User: I have an antibody Fv designed against ecotin from Prochlorococcus. How does the starting design sit on it?

Target: MQASIQNRIFFGLVVLWSTTVLEPLRAIPRMDLNDYPQPIAGHQRWVIQLPGLLAKSSDPGLSTNAVDWRVQLIVGRTIQLVCNQYHLAGQGLRMERFQGAEQRMLYSVAGAVKVMSTRMVCPPDEPKRESFLVLGSKPYLVPYNASFPIVVDVPDGLEVRWRLWKAEITQREAIKL

Starting design: VH: QVQLQESGPGLVKPSETLSLTCTVSGFSSSLYFDHWVRQAPGKGLEWLGVISSKGLGNYNTPFTSRLTISVDTSKNQFSLKLSSVTAADTAVYYCARSDDDGNVHWGQGTLVTVSS VL: EIVLTQSPDFQSVTPKEKVTITCRASQSAYAALHWYQQKPDQSPKLLIKHVSVLASGIPSRFSGSGSGTDFTLTINSLEAEDAATYYCQQEWDLPETFGQGTKLEIK

The two are predicted to dock like this:
């Protein structure tokens, strides 16, 4: 009787200890870029690997359904500025279709991207600061699909960043007039 | 068939304002960048400034206080004004237009002499 | 400001030889580096855009290479019409800048 009681208690502690070991491992989607055309000259390829089924929201007010999520693609560059206002001029992101990978999508920035600014004479003691300039006036949003990498080709020297947009669970009623 | 042509006075007196216009034909893109570049006799190319089709741009540092570049998209023209000129501003002045695909088209250049 | 330094300033070359002109940037110009040809009394002519892409109508004997701060213009099998001054130019940062030029003469 005592051996069975100790075994039950010991089994309980081992099971609790084993549950910490059973924490799910993150799955990394397979990256297979062989089917993608090579970047054009002067372009650099960037890859975004979204978390798979292990991706979770910590905010209970936000949807946990990936169809309610969007990935914002962000293209830009860091510059040093003093007192002038700067922006990037150029064509924005576009989706590229290519032969041989019907469901795989490539995004690119076509054409030159130039830095433009206002023309102020800055005070001589005005300190330099860094700023990340973003290309385009509107967020570029793509569906959340962890089954495939997001491939983005941009002119060399530009950076690709991303963040998630997640819908709220609650819908609110508009005022009927 | 894109063509650029500089126009304006070839002789400017010291302390006065140098004024040039570039007229563009055969260009069809809505996003472009208009440049002024000069070349003193026997010297290299010197970039003066740029303005985009949306009206923002920048000037080379030595010219910040004296230079104005304007664009008139309705006339397909852009212009240069350089104030308080000296003999050091004697040069061939080129206009150029670049597009968003890295192509560039140049005018033939116009000699501007600063002399009394 | 990105300063572009070309080498050599001057070169006298026999026809049919290979010519190499270098351009060094004081800081990275990434892929925003272009090459121009200027013949006497003419406007500059774009040869190569974005380091290595030939401009429309430019003969294949011209090529460009490099990255970051070190760039090269190559002319394979030089022809007499290639006598000109060559400039590199960057548009990565404002102000846009030119190299000082390389004058190429044919022996």
């Amino acid at each position: 009787m005592q051996a069975s009681i100790q075994n039950r208690i010991f089994f309980g502690l081992v099971v609790l200890w084993s549950t910490t070991v059973l924490e799910p491992l993150r799955a990394i989607p397979r990256m297979d870029l062989n089917d993608y055309p090579q970047p054009i000259a002067g372009h650099q390829r960037w890859v975004i690997q979204l978390p798979g089924l292990l991706a979770k929201s910590s905010d209970p007010g936000l949807s946990t359904n990936a169809v309610d999520w969007r990935v914002q693609l962000i293209v830009g560059r860091t510059i040093q500025l003093v007192c002038n206002q700067y922006h990037l001029a150029g064509q924005g992101l576009r989706m590229e279709r290519f032969q041989g990978a019907e469901q795989r999508m490539l995004y690119s920035v076509a054409g030159a991207v130039k830095v433009m600014s206002t023309r102020m004479v800055c005070p001589p003691d005005e300190p330099k600061r860094e700023s990340f300039l973003v290309l385009g006036s509107k967020p570029y949003l793509v569906p959340y699909n962890a089954s495939f990498p997001i491939v983005v080709d941009v002119p060399d020297g530009l950076e690709v960043r991303w963040r998630l947009w997640k819908a709220e669970i609650t819908q609110r009623e508009a005022i009927k007039l | 068939q894109v063509q650029l042509q500089e126009s304006g006075p070839g002789l400017v007196k010291p302390s006065e304002t140098l004024s040039l216009t570039c007229t563009v034909s055969g260009f069809s893109s809505s996003l472009y960048f208009d440049h002024w570049v000069r070349q003193a006799p026997g010297k290299g190319l010197e970039w003066l400034g740029v303005i985009s089709s949306k009206g923002l741009g920048n000037y080379n540092t030595p010219f910040t206080s004296r230079l104005t570049i304007s664009v008139d998209t309705s006339k397909n023209q852009f212009s240069l004004k350089l104030s308080s000129v000296t003999a050091a501003d004697t040069a061939v002045y080129y206009c150029a237009r670049s597009d968003d695909d890295g192509n560039v088209h140049w005018g033939q250049g116009t000699l501007v002499t600063v002399s009394s | 400001e990105i300063v572009l330094t070309q080498s050599p300033d001057f070169q006298s070359v026999t026809p049919k030889e290979k010519v190499t002109i270098t351009c060094r940037a004081s800081q990275s110009a990434y892929a925003a580096l272009h090459w121009y040809q200027q013949k006497p009394d003419q406007s500059p002519k774009l040869l190569i855009k974005h380091v290595s892409v030939l401009a429309s109508g430019i003969p294949s004997r011209f090529s460009g290479s490099g990255s970051g701060t070190d760039f090269t213009l190559t002319i394979n099998s030089l022809e007499a019409e290639d006598a000109a001054t060559y400039y590199c130019q960057q548009e990565w940062d404002l102000p846009e800048t030119f190299g000082q030029g390389t004058k190429l003469e044919i022996k």

Advisor: It centers on the target strand from K114 to S117. Light E91 and E96 form salt bridges with target K114, heavy F33 and V50 lie against target M116, and CDR-H2 hydrogen-bonds to target S117. Light W92 and D93 also engage target R77. Numbering is sequential along each chain. Every structure and effect on binding here is computed, not measured.

User: What does heavy G57T do?

Advisor: It is computed to be unfavorable, so the starting design remains the parent, the best candidate so far. In CDR-H2, threonine keeps glycine's backbone pairing with target S117 but loses a second hydrogen bond to that residue. Heavy L56 gains contact with target M116, apparently too little to compensate.

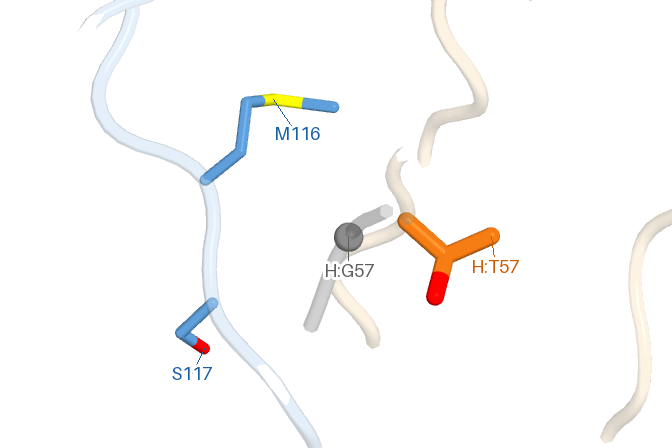
Heavy G57T beside target M116 and S117, with the old side chain gray, the new one orange and target residues blue. The close-ups each come from a single predicted structure, whose polar contacts are dashed; the text counts only contacts that most of the models share.

User: And light Y30R, in CDR-L1?

Advisor: This candidate is computed to be strongly unfavorable and is dropped. Tyrosine rests against the target loop residues D156 and G157. With arginine, no reliable binding arrangement is predicted, so contacts cannot show what goes wrong.

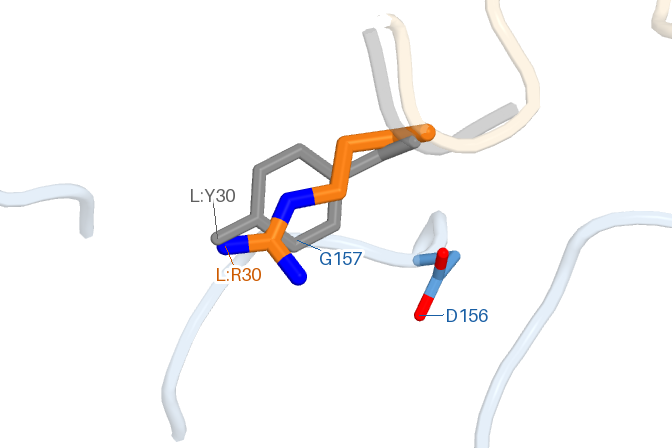
Light Y30R with target D156 and G157.

User: What about the opposite charge, light Y30D?

Advisor: That too is computed to be strongly unfavorable, and the parent stands. Again the placement is uncertain. Since both charges fare badly, this parent may depend on the ring's packing against target D156 and G157.

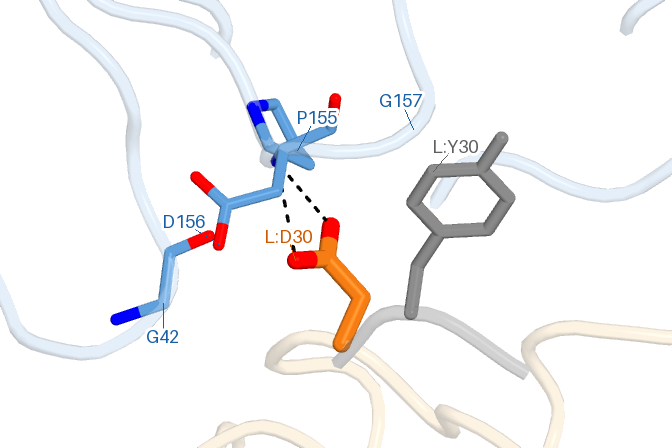
Light Y30D with target G42, P155, D156 and G157.

User: How does heavy D100M + light L94M fare?

Advisor: The pair is computed to be favorable and becomes the parent. In CDR-H3, methionine gives up aspartate's hydrogen bond and packing with target Q91, lying against target G90 while keeping the backbone bond to target A112. In CDR-L3, the other methionine shifts contact from target V115 to K114. Heavy N58 gains a hydrogen bond to the target V115 backbone, and the heavy I69 backbone gains one to target R119. Neither mutation can be credited alone.

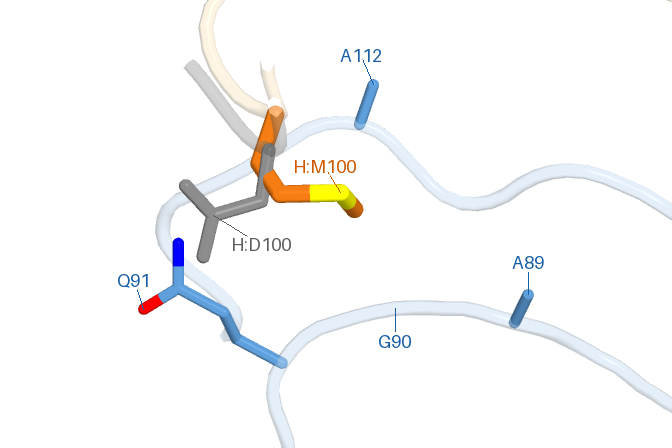
Heavy D100M with target A89, G90, Q91 and A112.

User: What if that position changes again, with heavy M100T?

Advisor: Threonine is computed to be favorable and is carried forward. It trades the packing on target G90 for a hydrogen bond to target Q91, retaining the backbone bond to target A112. Heavy D101 now bonds to target Q91 as well. A compact polar side chain plausibly suits these loops.

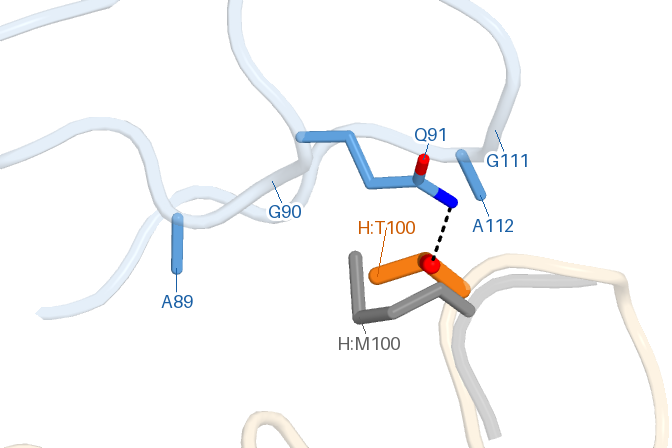
Heavy M100T among target G90, Q91, G111 and A112.

User: And heavy I51R, in CDR-H2?

Advisor: The computed effect is neutral, so isoleucine stays. It only grazes target M116 and R119, and arginine finds no consistent partner. The backbones of heavy T64 and L67 gain bonds to target R119, while two bonds to target S117 and heavy L56's contact with target T118 disappear. These shifts may cancel.

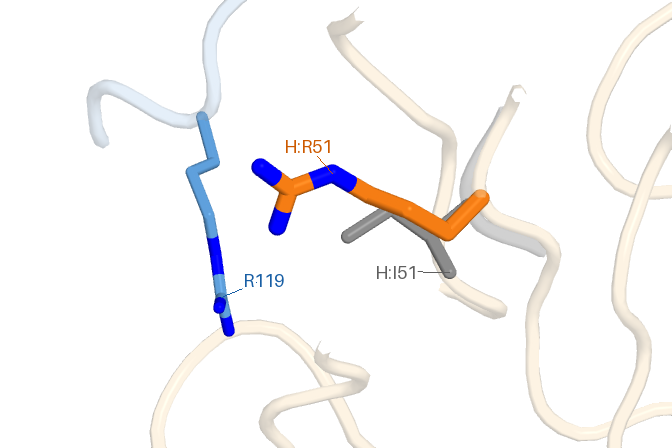
Heavy I51R with target R119.

User: What happens with heavy S98Q, in CDR-H3?

Advisor: It is computed to be favorable, giving a new parent. Serine hardly reaches target K114, whereas the longer glutamine hydrogen-bonds to it. Heavy T100 and light H50 gain bonds to the target G111 backbone, and heavy T100 settles against target Q91. Together these seem to outweigh the bonds lost from heavy G57 to target S117 and from heavy I69 to target R119.

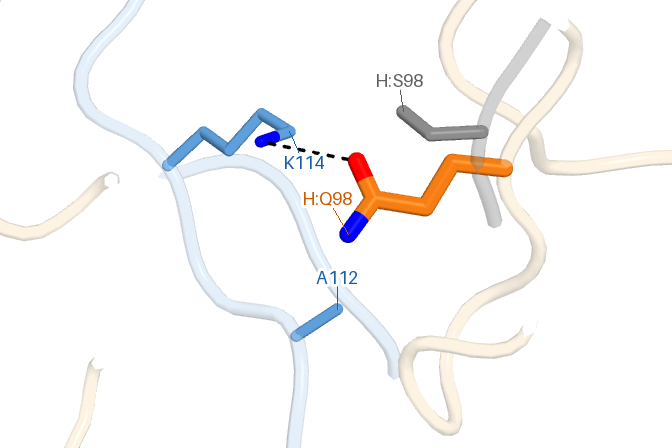
Heavy S98Q with target A112 and K114.

User: How about heavy N58R?

Advisor: This is computed to be neutral and is not kept. The CDR-H2 asparagine hydrogen-bonds to target S117 and the target V115 backbone. Arginine instead lies along target M116 and S117, apparently an even exchange of polar bonds for packing.

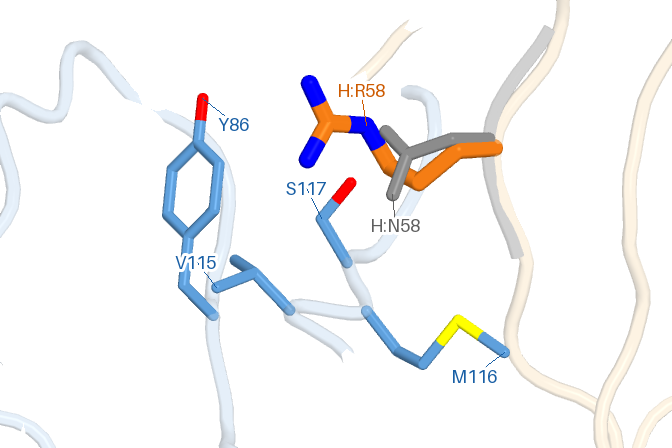
Heavy N58R with target Y86, V115, M116 and S117.

User: What does light Y30H do?

Advisor: Histidine is computed to make little difference, so tyrosine remains. It preserves the packing on target D156 and G157 and adds a hydrogen bond to that aspartate. The smaller ring seems an adequate substitute, though the extra bond brings no evident gain.

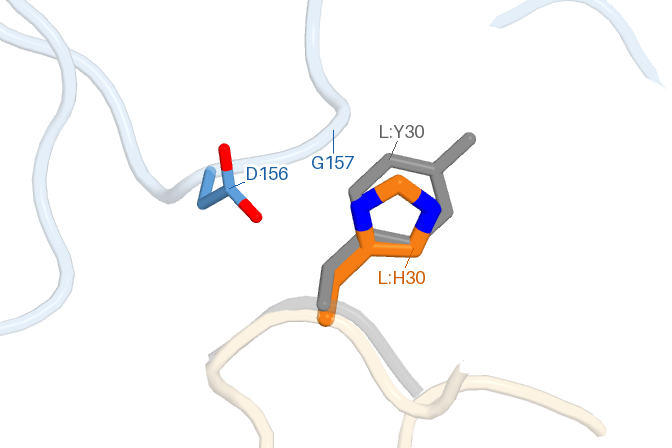
Light Y30H with target D156 and G157.

User: And heavy V50M?

Advisor: The candidate is computed to be level with the parent, which stays. Valine in CDR-H2 already touches target M116, and methionine extends to target K114 too. Backbone bonds also form from heavy G57 to target S117 and from heavy L67 to target R119. The contacts do not explain why these additions bring no benefit.

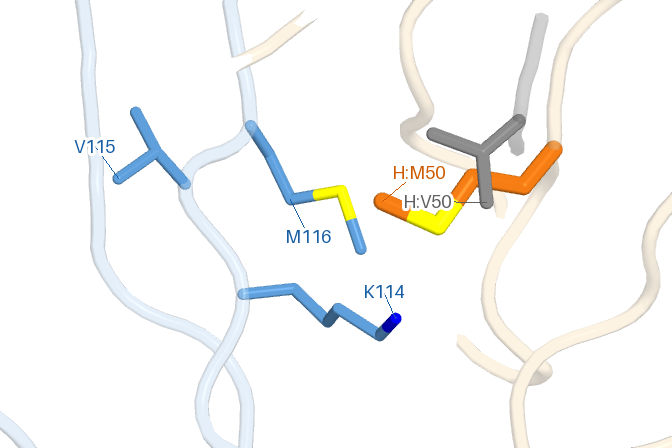
Heavy V50M with target K114, V115 and M116.

User: What does heavy G57T do on the current parent?

Advisor: Here it is computed to be favorable, and it joins the parent. By now glycine only brushes target M116 and S117, and threonine restores backbone pairing with the latter. Heavy N58 swaps its bond to target S117 for packing on target M116, heavy L31 meets target Q91, and the heavy L67 backbone bonds to target R119. Context probably explains the reversal: at this position, threonine costs the starting design a bond but supplies one here.

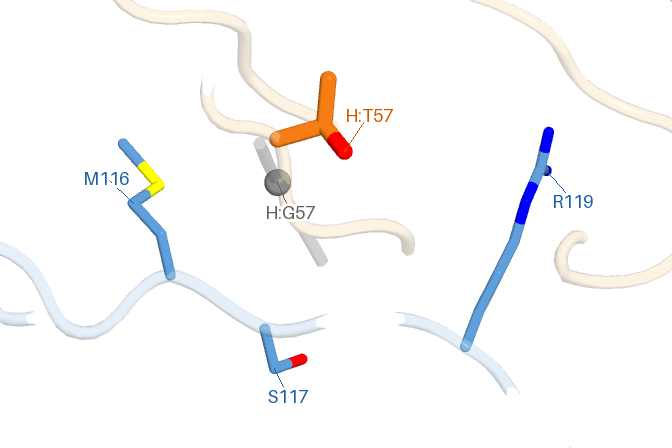
Heavy G57T with target M116, S117 and R119.

User: How does light A31S fare?

Advisor: It is computed to be neutral, and alanine is retained. In CDR-L1, serine keeps the contact with target G42 and adds packing and a hydrogen bond with target D156. That bond may merely replace one to water.

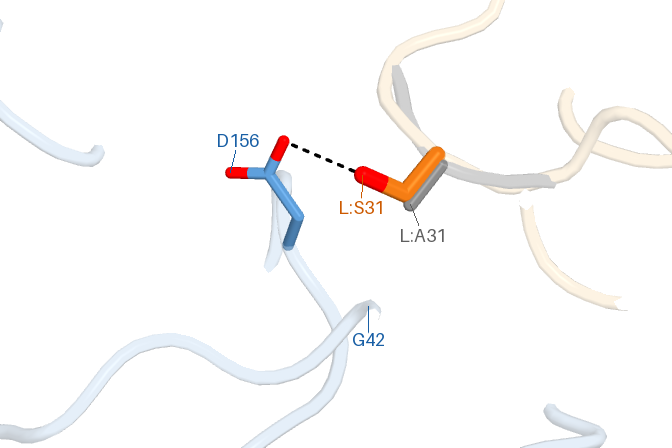
Light A31S with target G42 and D156.

User: What about heavy T100G?

Advisor: Removing the side chain is computed to be unfavorable, so threonine stays. It rests on target Q91 while its backbone pairs with target G111 and A112, whereas glycine only skims these loops. Lost packing and a more flexible CDR-H3 are likely causes.

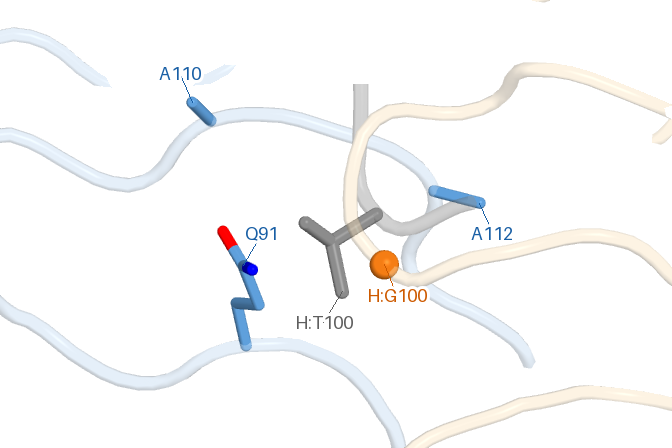
Heavy T100G with target Q91, A110 and A112.

User: And light S52R, in CDR-L2?

Advisor: No appreciable change is computed, and the parent holds. Serine scarcely reaches target A41, while arginine lies against it. An alanine side chain offers no partner for the charge, which may be why the contact adds little.

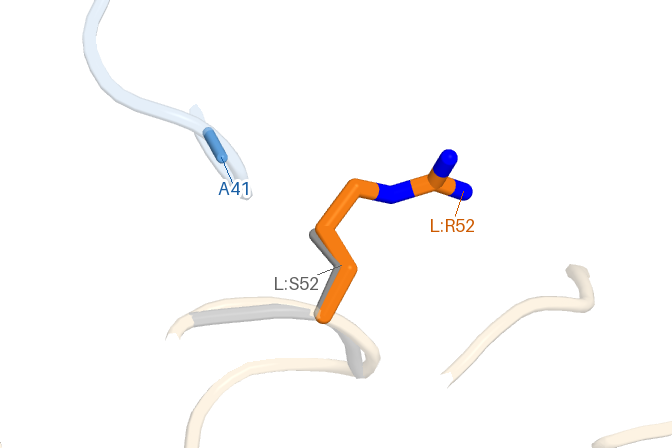
Light S52R with target A41.

User: What happens with heavy Q98E + T100G?

Advisor: Together they are computed to be strongly unfavorable and are discarded. Glutamate turns the hydrogen bond with target K114 into a salt bridge, while glycine replaces threonine's contacts with a backbone bond to target Q91. Heavy F33, V50 and N58 lose packing on target A112, K114 and M116, respectively. Glycine alone does less harm, so glutamate appears to add to the damage, perhaps by crowding negative charge around a lysine already paired with light E91 and E96.

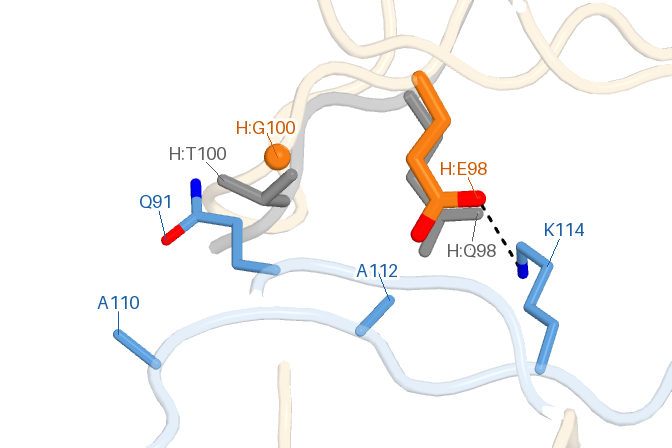
Heavy Q98E + T100G with target Q91, A110, A112 and K114.

User: How about light Y30K?

Advisor: Lysine is computed to be neutral and is not adopted. It lies against target D156 and G157 as tyrosine does, so a ring seems dispensable in this parent. The arginine and aspartate results come from the starting design, so the contrast could reflect either the side chain or the rest of the interface.

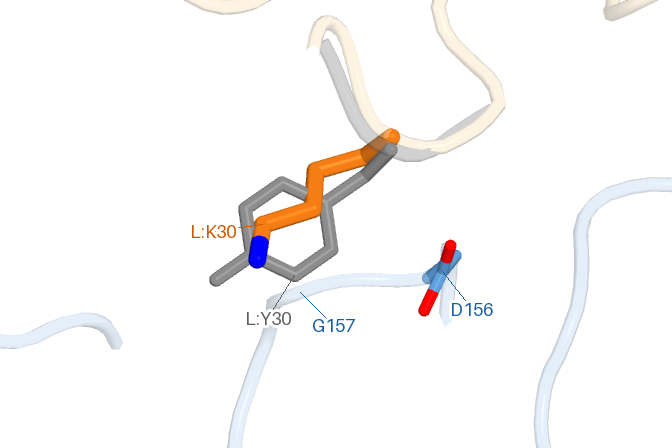
Light Y30K with target D156 and G157.

User: Which candidate is best overall?

Advisor: The one carrying heavy G57T + S98Q + D100T and light L94M, which is computed to be far more favorable than the start and has a confidently predicted interface.

Its sequence: VH: QVQLQESGPGLVKPSETLSLTCTVSGFSSSLYFDHWVRQAPGKGLEWLGVISSKGLTNYNTPFTSRLTISVDTSKNQFSLKLSSVTAADTAVYYCARQDTDGNVHWGQGTLVTVSS VL: EIVLTQSPDFQSVTPKEKVTITCRASQSAYAALHWYQQKPDQSPKLLIKHVSVLASGIPSRFSGSGSGTDFTLTINSLEAEDAATYYCQQEWDMPETFGQGTKLEIK

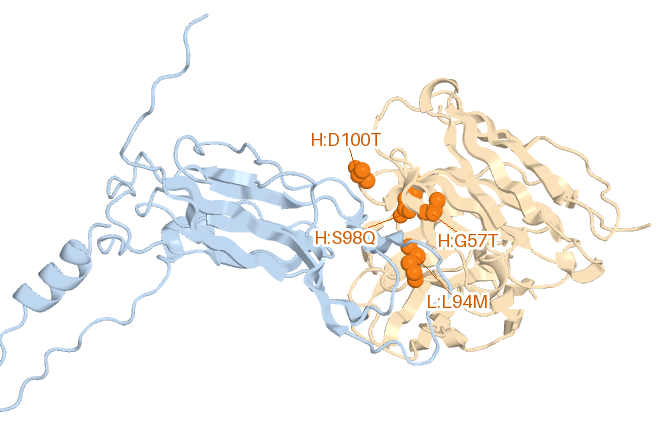
The whole final complex, with the target pale blue, the binder pale orange and side chains that differ from the start as orange spheres.

User: What does this target want from a binder?

Advisor: The predictions favor surrounding target K114 with acids at light 91 and 96 and a neutral amide at heavy 98. Hydrophobic side chains at heavy 33, 50 and 56 and light 94 cover the strand from target K114 to M116, while light W92 and D93 hold target R77. Threonine is favored at heavy 100, against target Q91, G111 and A112. It is also favored at heavy 57, pairing with target S117, once the other mutations are present.

Light 30 appears to need a side chain that lies against target D156 and G157: tyrosine, or in later parents histidine or lysine. The predictions disfavor arginine or aspartate there in the starting design, and glycine at heavy 100, especially alongside glutamate at heavy 98.